# Editing a minibinder against an Amycolatopsis anti-sigma factor antagonist

Target, an anti-sigma factor antagonist from Amycolatopsis (possibly a single domain): MSLIPASMPQDLTLTDEVLGDVAVIHVAGDVDQVSCEPISARVSASLEQGVSTVLDLTAVRFLGSAGLSLLVAARTTARLFGAGFVIVADKPVVLRPVELTGLAPILPITSTLTAALSRITEPT

Starting binder, 91 residues: MRIEVDLTEGLQTIQVSEDTVLYMTDFYDSDGEPGGLYLVIDPDTKELKVYVLDRNGDPLSVTVSEEDRDLLSDAENFENGSVKSVIVELQ

Structure prediction before any mutation:
């Protein structure tokens, strides 16, 4: 029940863009318990409006446990609101925790933004 | 380096599949670099397996005391609240 110490949130950068009807959210830096809050808020806001969303993690330098939980929650939110959701990741920093935790079968991951955009616009 | 895993708080628990429960926590090493510690339930043996990854997702070697390994041998030890923490040592 102690307070969680402040992390170093200045290591996190979020940038947004819209490509066609798809929101693309680029994340750079460390994703931990503190820094995941703005990521979660931004992704949830997009998905809850029914906007198909790509979460680009290719510039992430650390993905902590809160980040993994964020990815699962985003998938659930996307399904609930009928929005597409695809993750872009190509490095062990993201791929290894996802595989280790058994999340790979349920998380929609592509290795490039181009592949994510193709996947998110295709009928399931 | 010694990591105390608090099994009552601070863990992210996700039900990944019908037979798997995941416990996760983060740590910071002596240089201030982050890493991840993961307890994964083996669906066949019900043993908790310990995995530790550095910031890049690369595995680190770990040891757990014989006493804590015994506690980790059955997930029921954690479901009933009888185990509060275990110590993981990074090699």
């Amino acid at each position: 029940m102690s307070l969680i110490p402040a992390s170093m949130p200045q290591d996190l950068t979020l940038t947004d863009e819209v490509l066609g009807d798809v929101a693309v959210i680029h994340v750079a830096g460390d994703v931990d318990q503190v820094s995941c809050e703005p990521i979660s808020a931004r992704v949830s806001a997009s998905l809850e409006q029914g906007v198909s969303t790509v979460l680009d993690l290719t510039a992430v330098r650390f993905l902590g446990s809160a980040g993994l939980s964020l990815l699962v929650a985003a998938r659930t939110t996307a399904r609930l609101f009928g929005a597409g959701f695809v993750i872009v990741a190509d490095k062990p920093v993201v791929l290894r925790p996802v595989e280790l935790t058994g999340l790979a079968p349920i998380l929609p991951i592509t290795s490039t933004l181009t592949a994510a955009l193709s996947r998110i616009t295709e009928p399931t | 380096m010694r990591i105390e895993v608090d099994l009552t708080e601070g863990l992210q628990t996700i039900q990944v599949s019908e037979d798997t429960v995941l416990y996760m926590t983060d740590f910071y090493d002596s240089d201030g670099e982050p890493g991840g510690l993961y307890l994964v339930i083996d669906p066949d043996t019900k043993e908790l397996k310990v995995y530790v990854l550095d910031r890049n997702g690369d595995p680190l070697s770990v040891t757990v005391s014989e006493e804590d390994r015994d506690l980790l041998s059955d997930a029921e030890n954690f479901e009933n609240g009888s185990v509060k923490s275990v110590i993981v040592e990074l090699q």

The target site combined a helical stretch from Ser65 to Val72, a second patch including Arg96, Pro97, Leu100, Thr101 and Leu103, and loop residues such as Asp30, Phe62 and Gly64. The binder met it with strands 2 to 5 and a loop around its own Arg55. All structures and binding effects were computed, and none was measured. Each trial edited the working design, the best obtained up to that point, and was compared with it.

## Trial 1

Changing binder loop residues Arg55 to His and Asn56 to Leu was predicted to diminish binding. Arg55 had formed a salt bridge with target Asp30, hydrogen-bonded to the target Arg61 backbone and rested against target Phe62. The shorter, mostly neutral histidine only grazed this region, a likely source of the loss. Leu56 preserved the backbone hydrogen bond to target Val93. The starting sequence remained the working design.

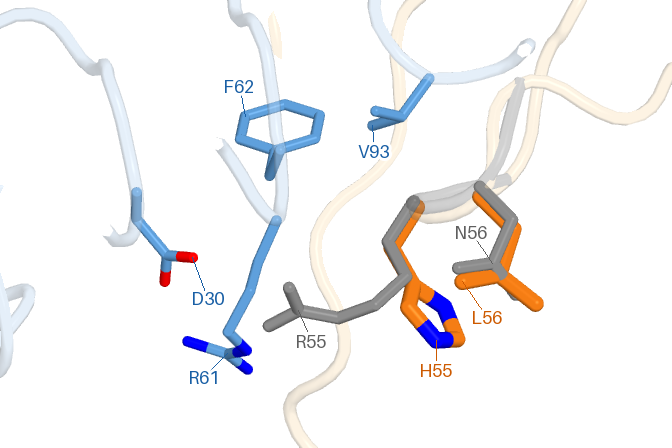
Arg55 to His and Asn56 to Leu near target Asp30, Arg61, Phe62 and Val93, with old side chains gray, new ones orange and target residues blue. The close-ups each come from a single predicted structure, whose polar contacts are dashed; the text counts only contacts that most of the models share.

## Trial 2

Pro34 to Ile and Gly36 to Val, both in binder strand 4, were predicted to boost binding greatly. Ile34 lay against target Phe62, as proline had. Gly36 had scarcely reached that ring, whereas valine packed against it and target Ser65. The added nonpolar contact may have helped, as may the preference of both new residues for strands. Although binder Arg55 lost its hydrogen bond to target Arg61, both edits entered the working design.

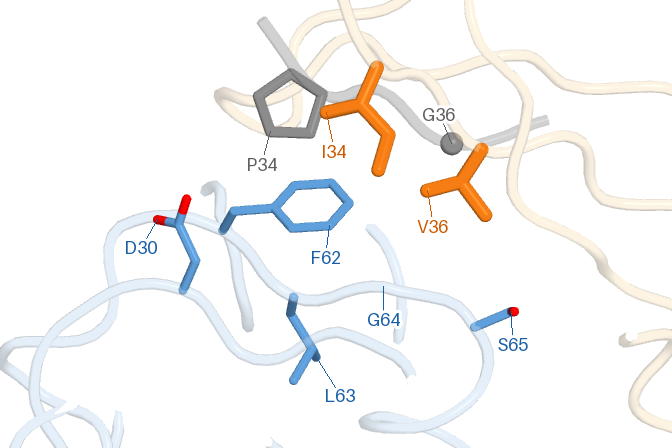
Pro34 to Ile and Gly36 to Val beside target Phe62, Gly64 and Ser65.

## Trial 3

Asp26 to Ser in binder strand 3, with Arg55 to Ile in the loop, was predicted to destabilize the complex severely. Asp26 had hydrogen-bonded to both the backbone and side chain of target Ser65, and Arg55 had paired with target Asp30. The variant could not be placed reliably on the target, so its contacts were unknown. Removing both charged anchors may explain this. The edits were discarded.

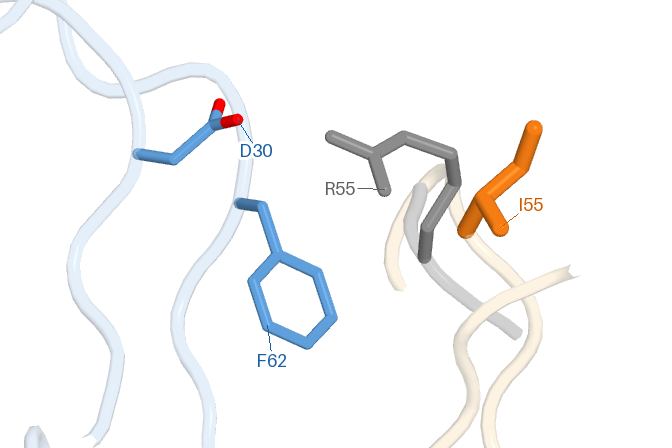
Arg55 to Ile with target Asp30 and Phe62.

## Trial 4

Gln12 to Glu in binder strand 2 and Ile34 to Tyr in strand 4 were expected to reduce affinity sharply. Glu12 kept the hydrogen bond to target Ser69 but no longer packed against that residue or target Ala66. Tyr34 still met target Phe62. These modest changes did not fully explain the loss, although partly burying a new charge could have been costly. Neither edit was kept.

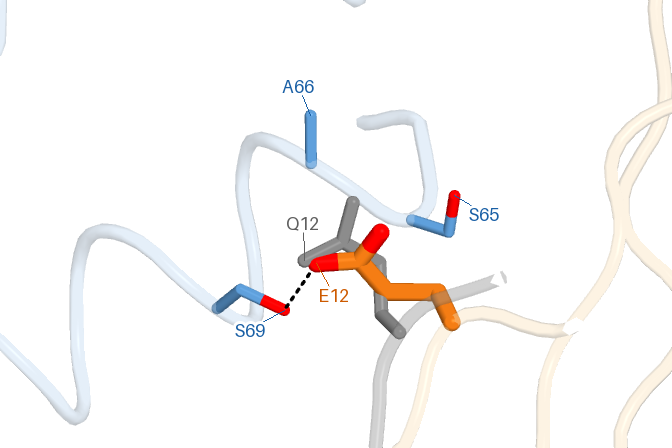
Gln12 to Glu beside target Ser65, Ala66 and Ser69.

## Trial 5

Replacing Tyr38 with Ser in binder strand 4 and Pro59 with Ala in the loop was expected to hurt binding. The tyrosine had covered target Pro97 and Thr101, while serine only brushed Thr101. Ala59 gave up proline's contact with target Arg96. The smaller side chains probably left this patch poorly covered, and the working design stood.

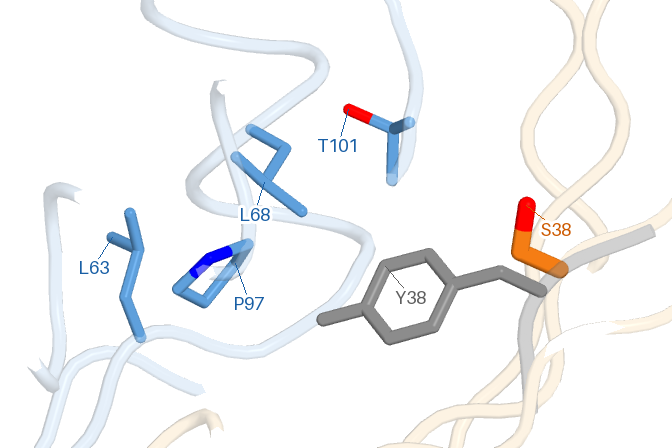
Tyr38 to Ser near target Leu68, Pro97 and Thr101.

## Trial 6

With Ile14 to Leu in binder strand 2 and Thr25 to Leu in strand 3, affinity was expected to fall. Leu14 retained contact with target Ser69 and Val72 but lost target Leu103, suggesting that side-chain shape mattered as well as hydrophobicity. Thr25 had only skimmed target Ser65, and its replacement made no lasting contact. Both edits were dropped.

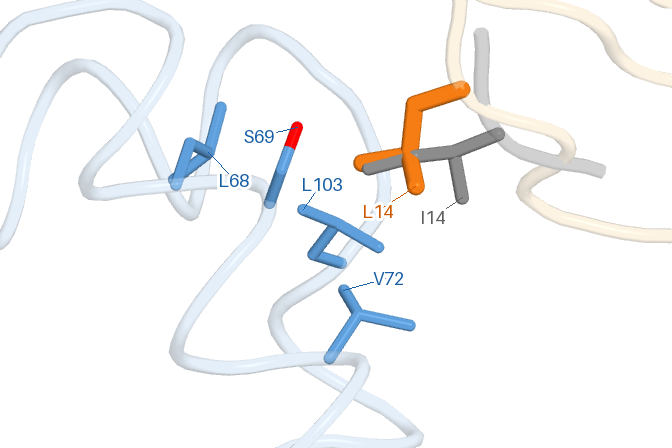
Ile14 to Leu among target Leu68, Ser69, Val72 and Leu103.

## Trial 7

Gln12 to Ser in binder strand 2 and Met24 to Asn in strand 3 were predicted to diminish binding substantially. Ser12 lost the glutamine's packing and its hydrogen bond to target Ser69. Met24 had spanned target Ser65, Leu68 and Ser69, but asparagine reached only Ser65. Both replacements were probably too short for this helix, and neither was retained.

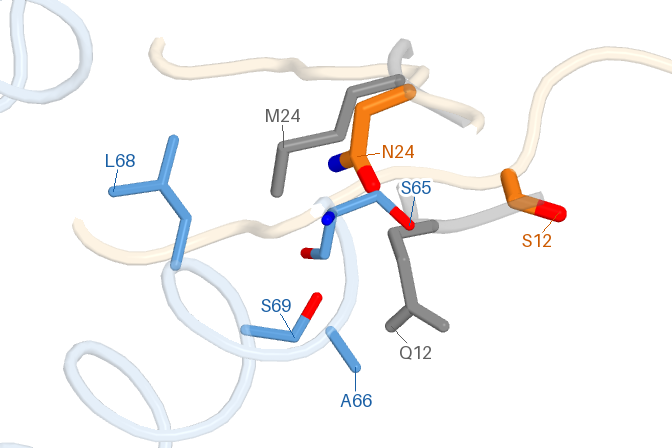
Gln12 to Ser and Met24 to Asn along target Ser65, Ala66, Leu68 and Ser69.

## Trial 8

Asp26 to Trp in binder strand 3, together with Tyr51 to Gln in strand 5, was predicted to destabilize the complex strongly. No dependable binding arrangement emerged. Tryptophan could not supply the carboxylate that had engaged target Ser65 and may have crowded target Gly64. Glutamine also removed the ring that had rested on target Leu100. The working design was unchanged.

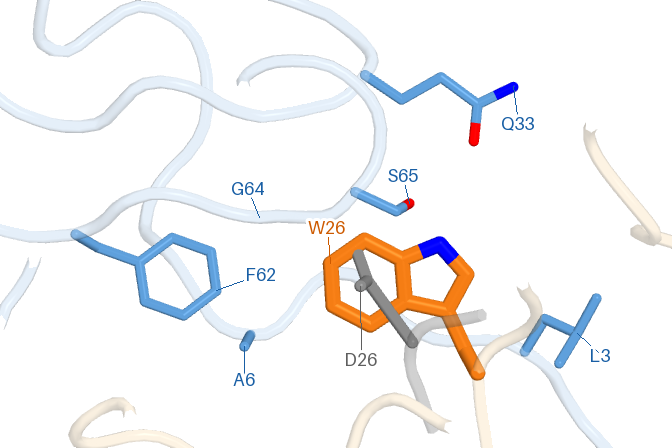
Asp26 to Trp near target Gln33, Phe62, Gly64 and Ser65.

## Trial 9

Ile14 to Val in binder strand 2 and Val36 to Asp in strand 4 were expected to hurt binding badly. Val14 held only target Val72, losing target Ser69 and Leu103. Asp36 gained a hydrogen bond to the target Ser65 backbone but put a charge against target Phe62. The cost of shielding that charge from water may have outweighed the new bond. The pair was set aside.

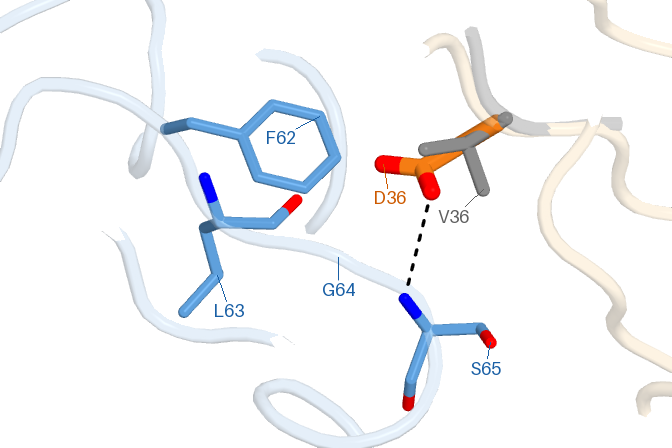
Val36 to Asp beside target Phe62, Gly64 and Ser65.

## Trial 10

For Asp26 to Thr in binder strand 3 and Leu53 to Ile in strand 5, a large drop in affinity was expected. Thr26 still hydrogen-bonded to target Ser65 but lost packing against target Gly64. Ile53 lost contact with target Arg96, as did binder Gly57 and Asp58. A neutral hydroxyl may have substituted poorly for a carboxylate, which suits the exposed backbone amides at the start of a helix. Neither edit was carried forward.

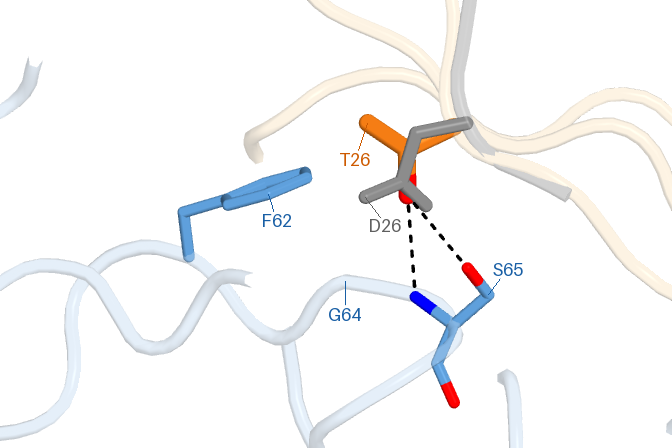
Asp26 to Thr with target Phe62, Gly64 and Ser65.

## Trial 11

Leu53 to Ala in binder strand 5 and Asp58 to Glu in the loop were predicted to leave binding about the same. Alanine surrendered most of leucine's packing on target Arg96, Pro97 and Leu100. Glu58 maintained the salt bridge to Arg96, and binder Pro59 gained contact with Leu100, perhaps compensating. This tolerance at position 53 pointed toward Thr26 as the likelier problem in trial 10. The working design was kept as it was.

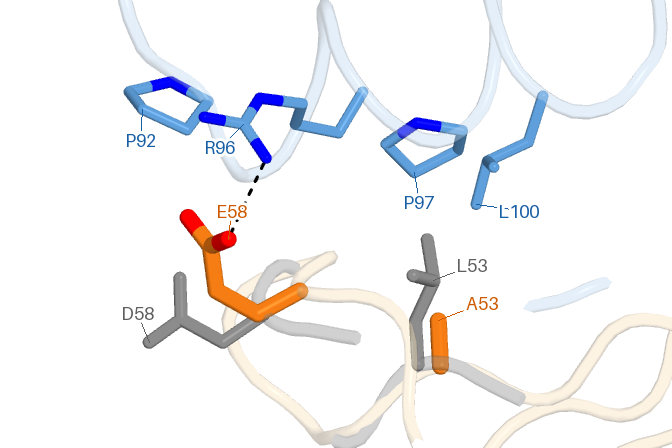
Leu53 to Ala and Asp58 to Glu near target Arg96, Pro97 and Leu100.

## Trial 12

Gln12 to Met in binder strand 2 and Leu22 to Phe in strand 3 were predicted to destabilize the complex. Neither new residue touched the target consistently. Methionine lacked the amide that had hydrogen-bonded to target Ser69, and the bulkier phenylalanine may have fitted poorly where leucine had met target Thr101. Binder Val16 also lost target Leu103. The edits were not adopted.

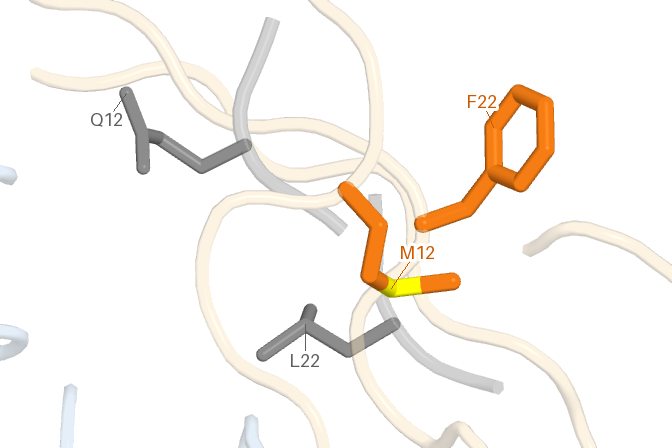
Gln12 to Met and Leu22 to Phe, with the old binder overlaid on the new pose and no target residue near enough to draw.

## Trial 13

Changing Val40 to Tyr in binder strand 4 and Arg55 to Lys in the loop was predicted to diminish binding. Where valine had hardly touched the target, Tyr40 hydrogen-bonded to the target Leu100 backbone and packed against target Thr101. Lys55 preserved the interactions with target Asp30 and Phe62. The contacts therefore did not explain the decline. Both edits were discarded.

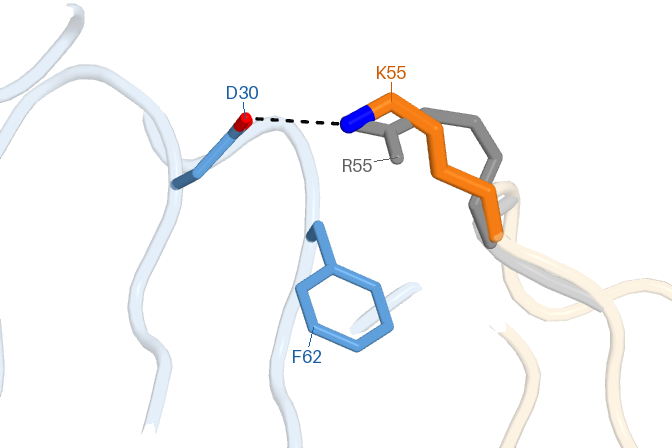
Arg55 to Lys beside target Asp30 and Phe62.

## Trial 14

Ile14 to Tyr in binder strand 2, paired with Tyr38 to Ile in strand 4, was expected to reduce affinity considerably. Despite its size, Tyr14 contacted only target Val72 and lost target Ser69 and Leu103. Ile38 still covered target Pro97 and Thr101. Poor fit at position 14 was a plausible cause, though it was not tested alone. The working design stood.

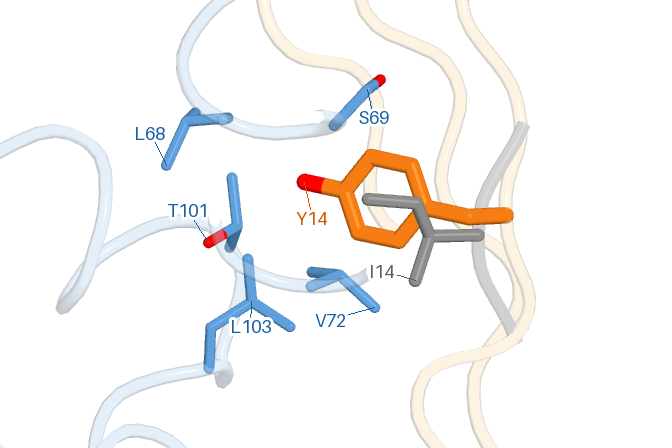
Ile14 to Tyr among target Ser69, Val72 and Leu103.

## Trial 15

Val36 to Ser in binder strand 4 and Pro59 to Gln in the loop were predicted to diminish binding markedly. The small, polar serine lost valine's packing on target Phe62 and Ser65, probably leaving a gap. Gln59 contacted target Leu100 instead of target Arg96, and binder Gln12 no longer packed on Ser65. Neither change was kept.

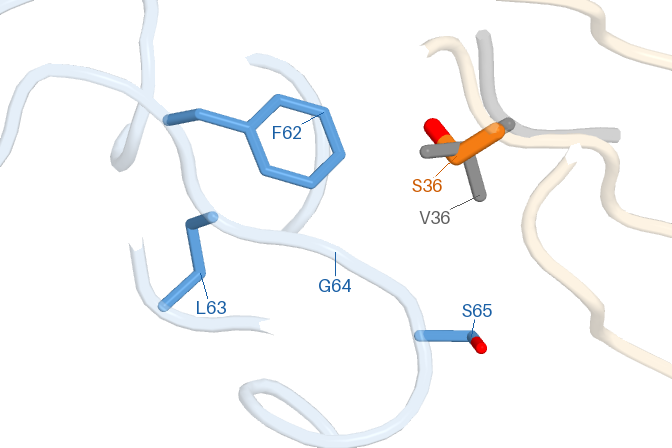
Val36 to Ser near target Phe62, Gly64 and Ser65.

## Trial 16

Val40 to Ala in binder strand 4 and Asp58 to Tyr in the loop were expected to have little effect on affinity. Ala40 lost only marginal contacts. Tyr58 exchanged the salt bridge with target Arg96 for packing on target Pro92, and binder Gly57 lost its hydrogen bond to Arg96. Those polar interactions thus appeared replaceable. The working design did not change.

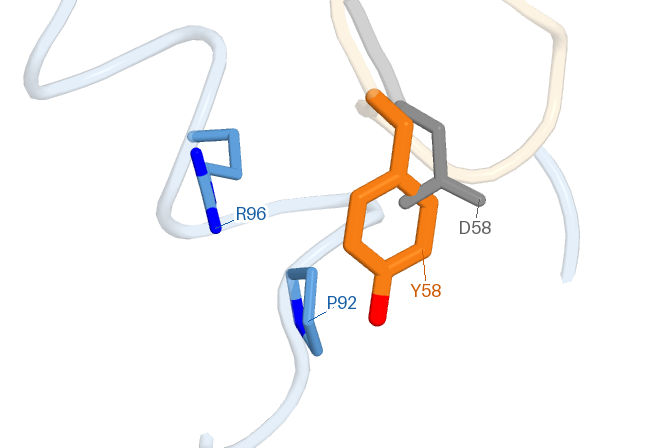
Asp58 to Tyr with target Pro92 and Arg96.

## Trial 17

Val16 to Tyr in binder strand 2 and Val36 to Thr in strand 4 were predicted to destabilize the complex greatly. Tyr16 kept target Leu103, lost target Gly102, reached target Ile106 and hydrogen-bonded to the target Thr101 backbone. Thr36, although shaped like valine, only brushed target Phe62 and Ser65. As with Asp and Ser, polarity at position 36 may have been unfavorable. The edits were dropped.

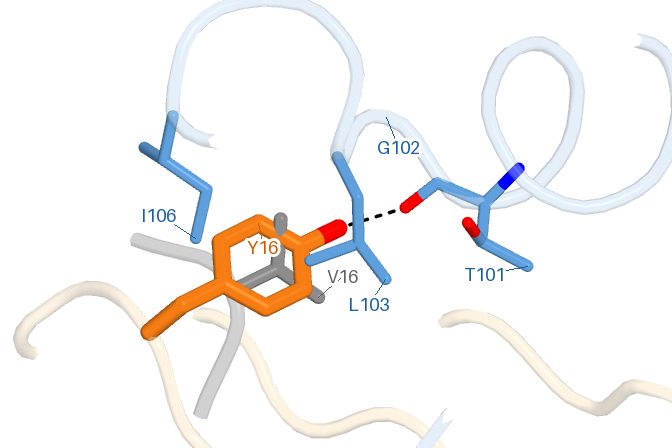
Val16 to Tyr beside target Thr101, Gly102, Leu103 and Ile106.

## Trial 18

Gly35 to Phe in binder strand 4 and Asn56 to Asp in the loop were expected to enhance affinity. Position 35 made no sustained target contact before or after, and Asp56, like asparagine, only grazed target Pro92 and Val93. Direct contacts did not account for the gain, although replacing a flexible glycine might have steadied the strand. Both edits joined the working design.

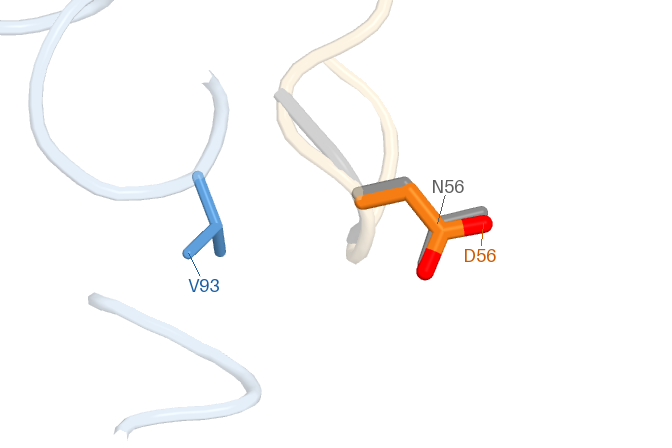
Asn56 to Asp near target Val93.

## The final design

Best overall sequence: MRIEVDLTEGLQTIQVSEDTVLYMTDFYDSDGEIFVLYLVIDPDTKELKVYVLDRDGDPLSVTVSEEDRDLLSDAENFENGSVKSVIVELQ

This design carried Pro34 to Ile, Gly35 to Phe, Gly36 to Val and Asn56 to Asp. It was predicted to bind far better than the starting design, and its interface was modelled with confidence.

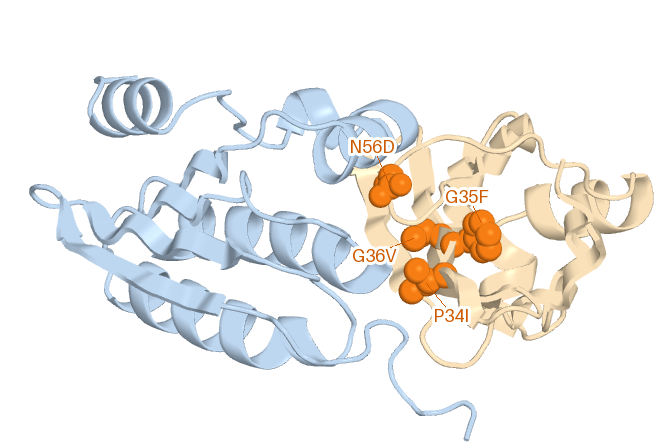
The final complex, with the target pale blue, the binder pale orange and side chains that differ from the start as orange spheres.

## What the predictions favored at this site

Because edits came in pairs, preferences at single positions were inferences. The predictions favored nonpolar, strand-forming binder residues against target Phe62, namely Ile34 and Val36, with Phe35 between them. Along the target helix from Ser65 to Val72, they favored binder Asp26 at the helix start, the neutral amide of Gln12 at target Ser69, a long nonpolar Met24 and a closely fitting Ile14.

On the second target patch, binder Val16, Leu22, Tyr38 and Tyr51 supplied hydrophobic and aromatic cover for target Leu103, Thr101, Pro97 and Leu100. In the binder loop, the predictions favored Arg55 opposite target Asp30. Binder positions 53 and 58, near target Arg96, appeared more tolerant.

The changes to avoid, by these predictions, were polar residues at binder position 36, replacement of Asp26 or Gln12, reshaping of Ile14 and shortening of Met24. New hydrogen bonds alone were a poor guide, since variants that gained them at binder positions 16, 36 and 40 were all predicted to bind less well.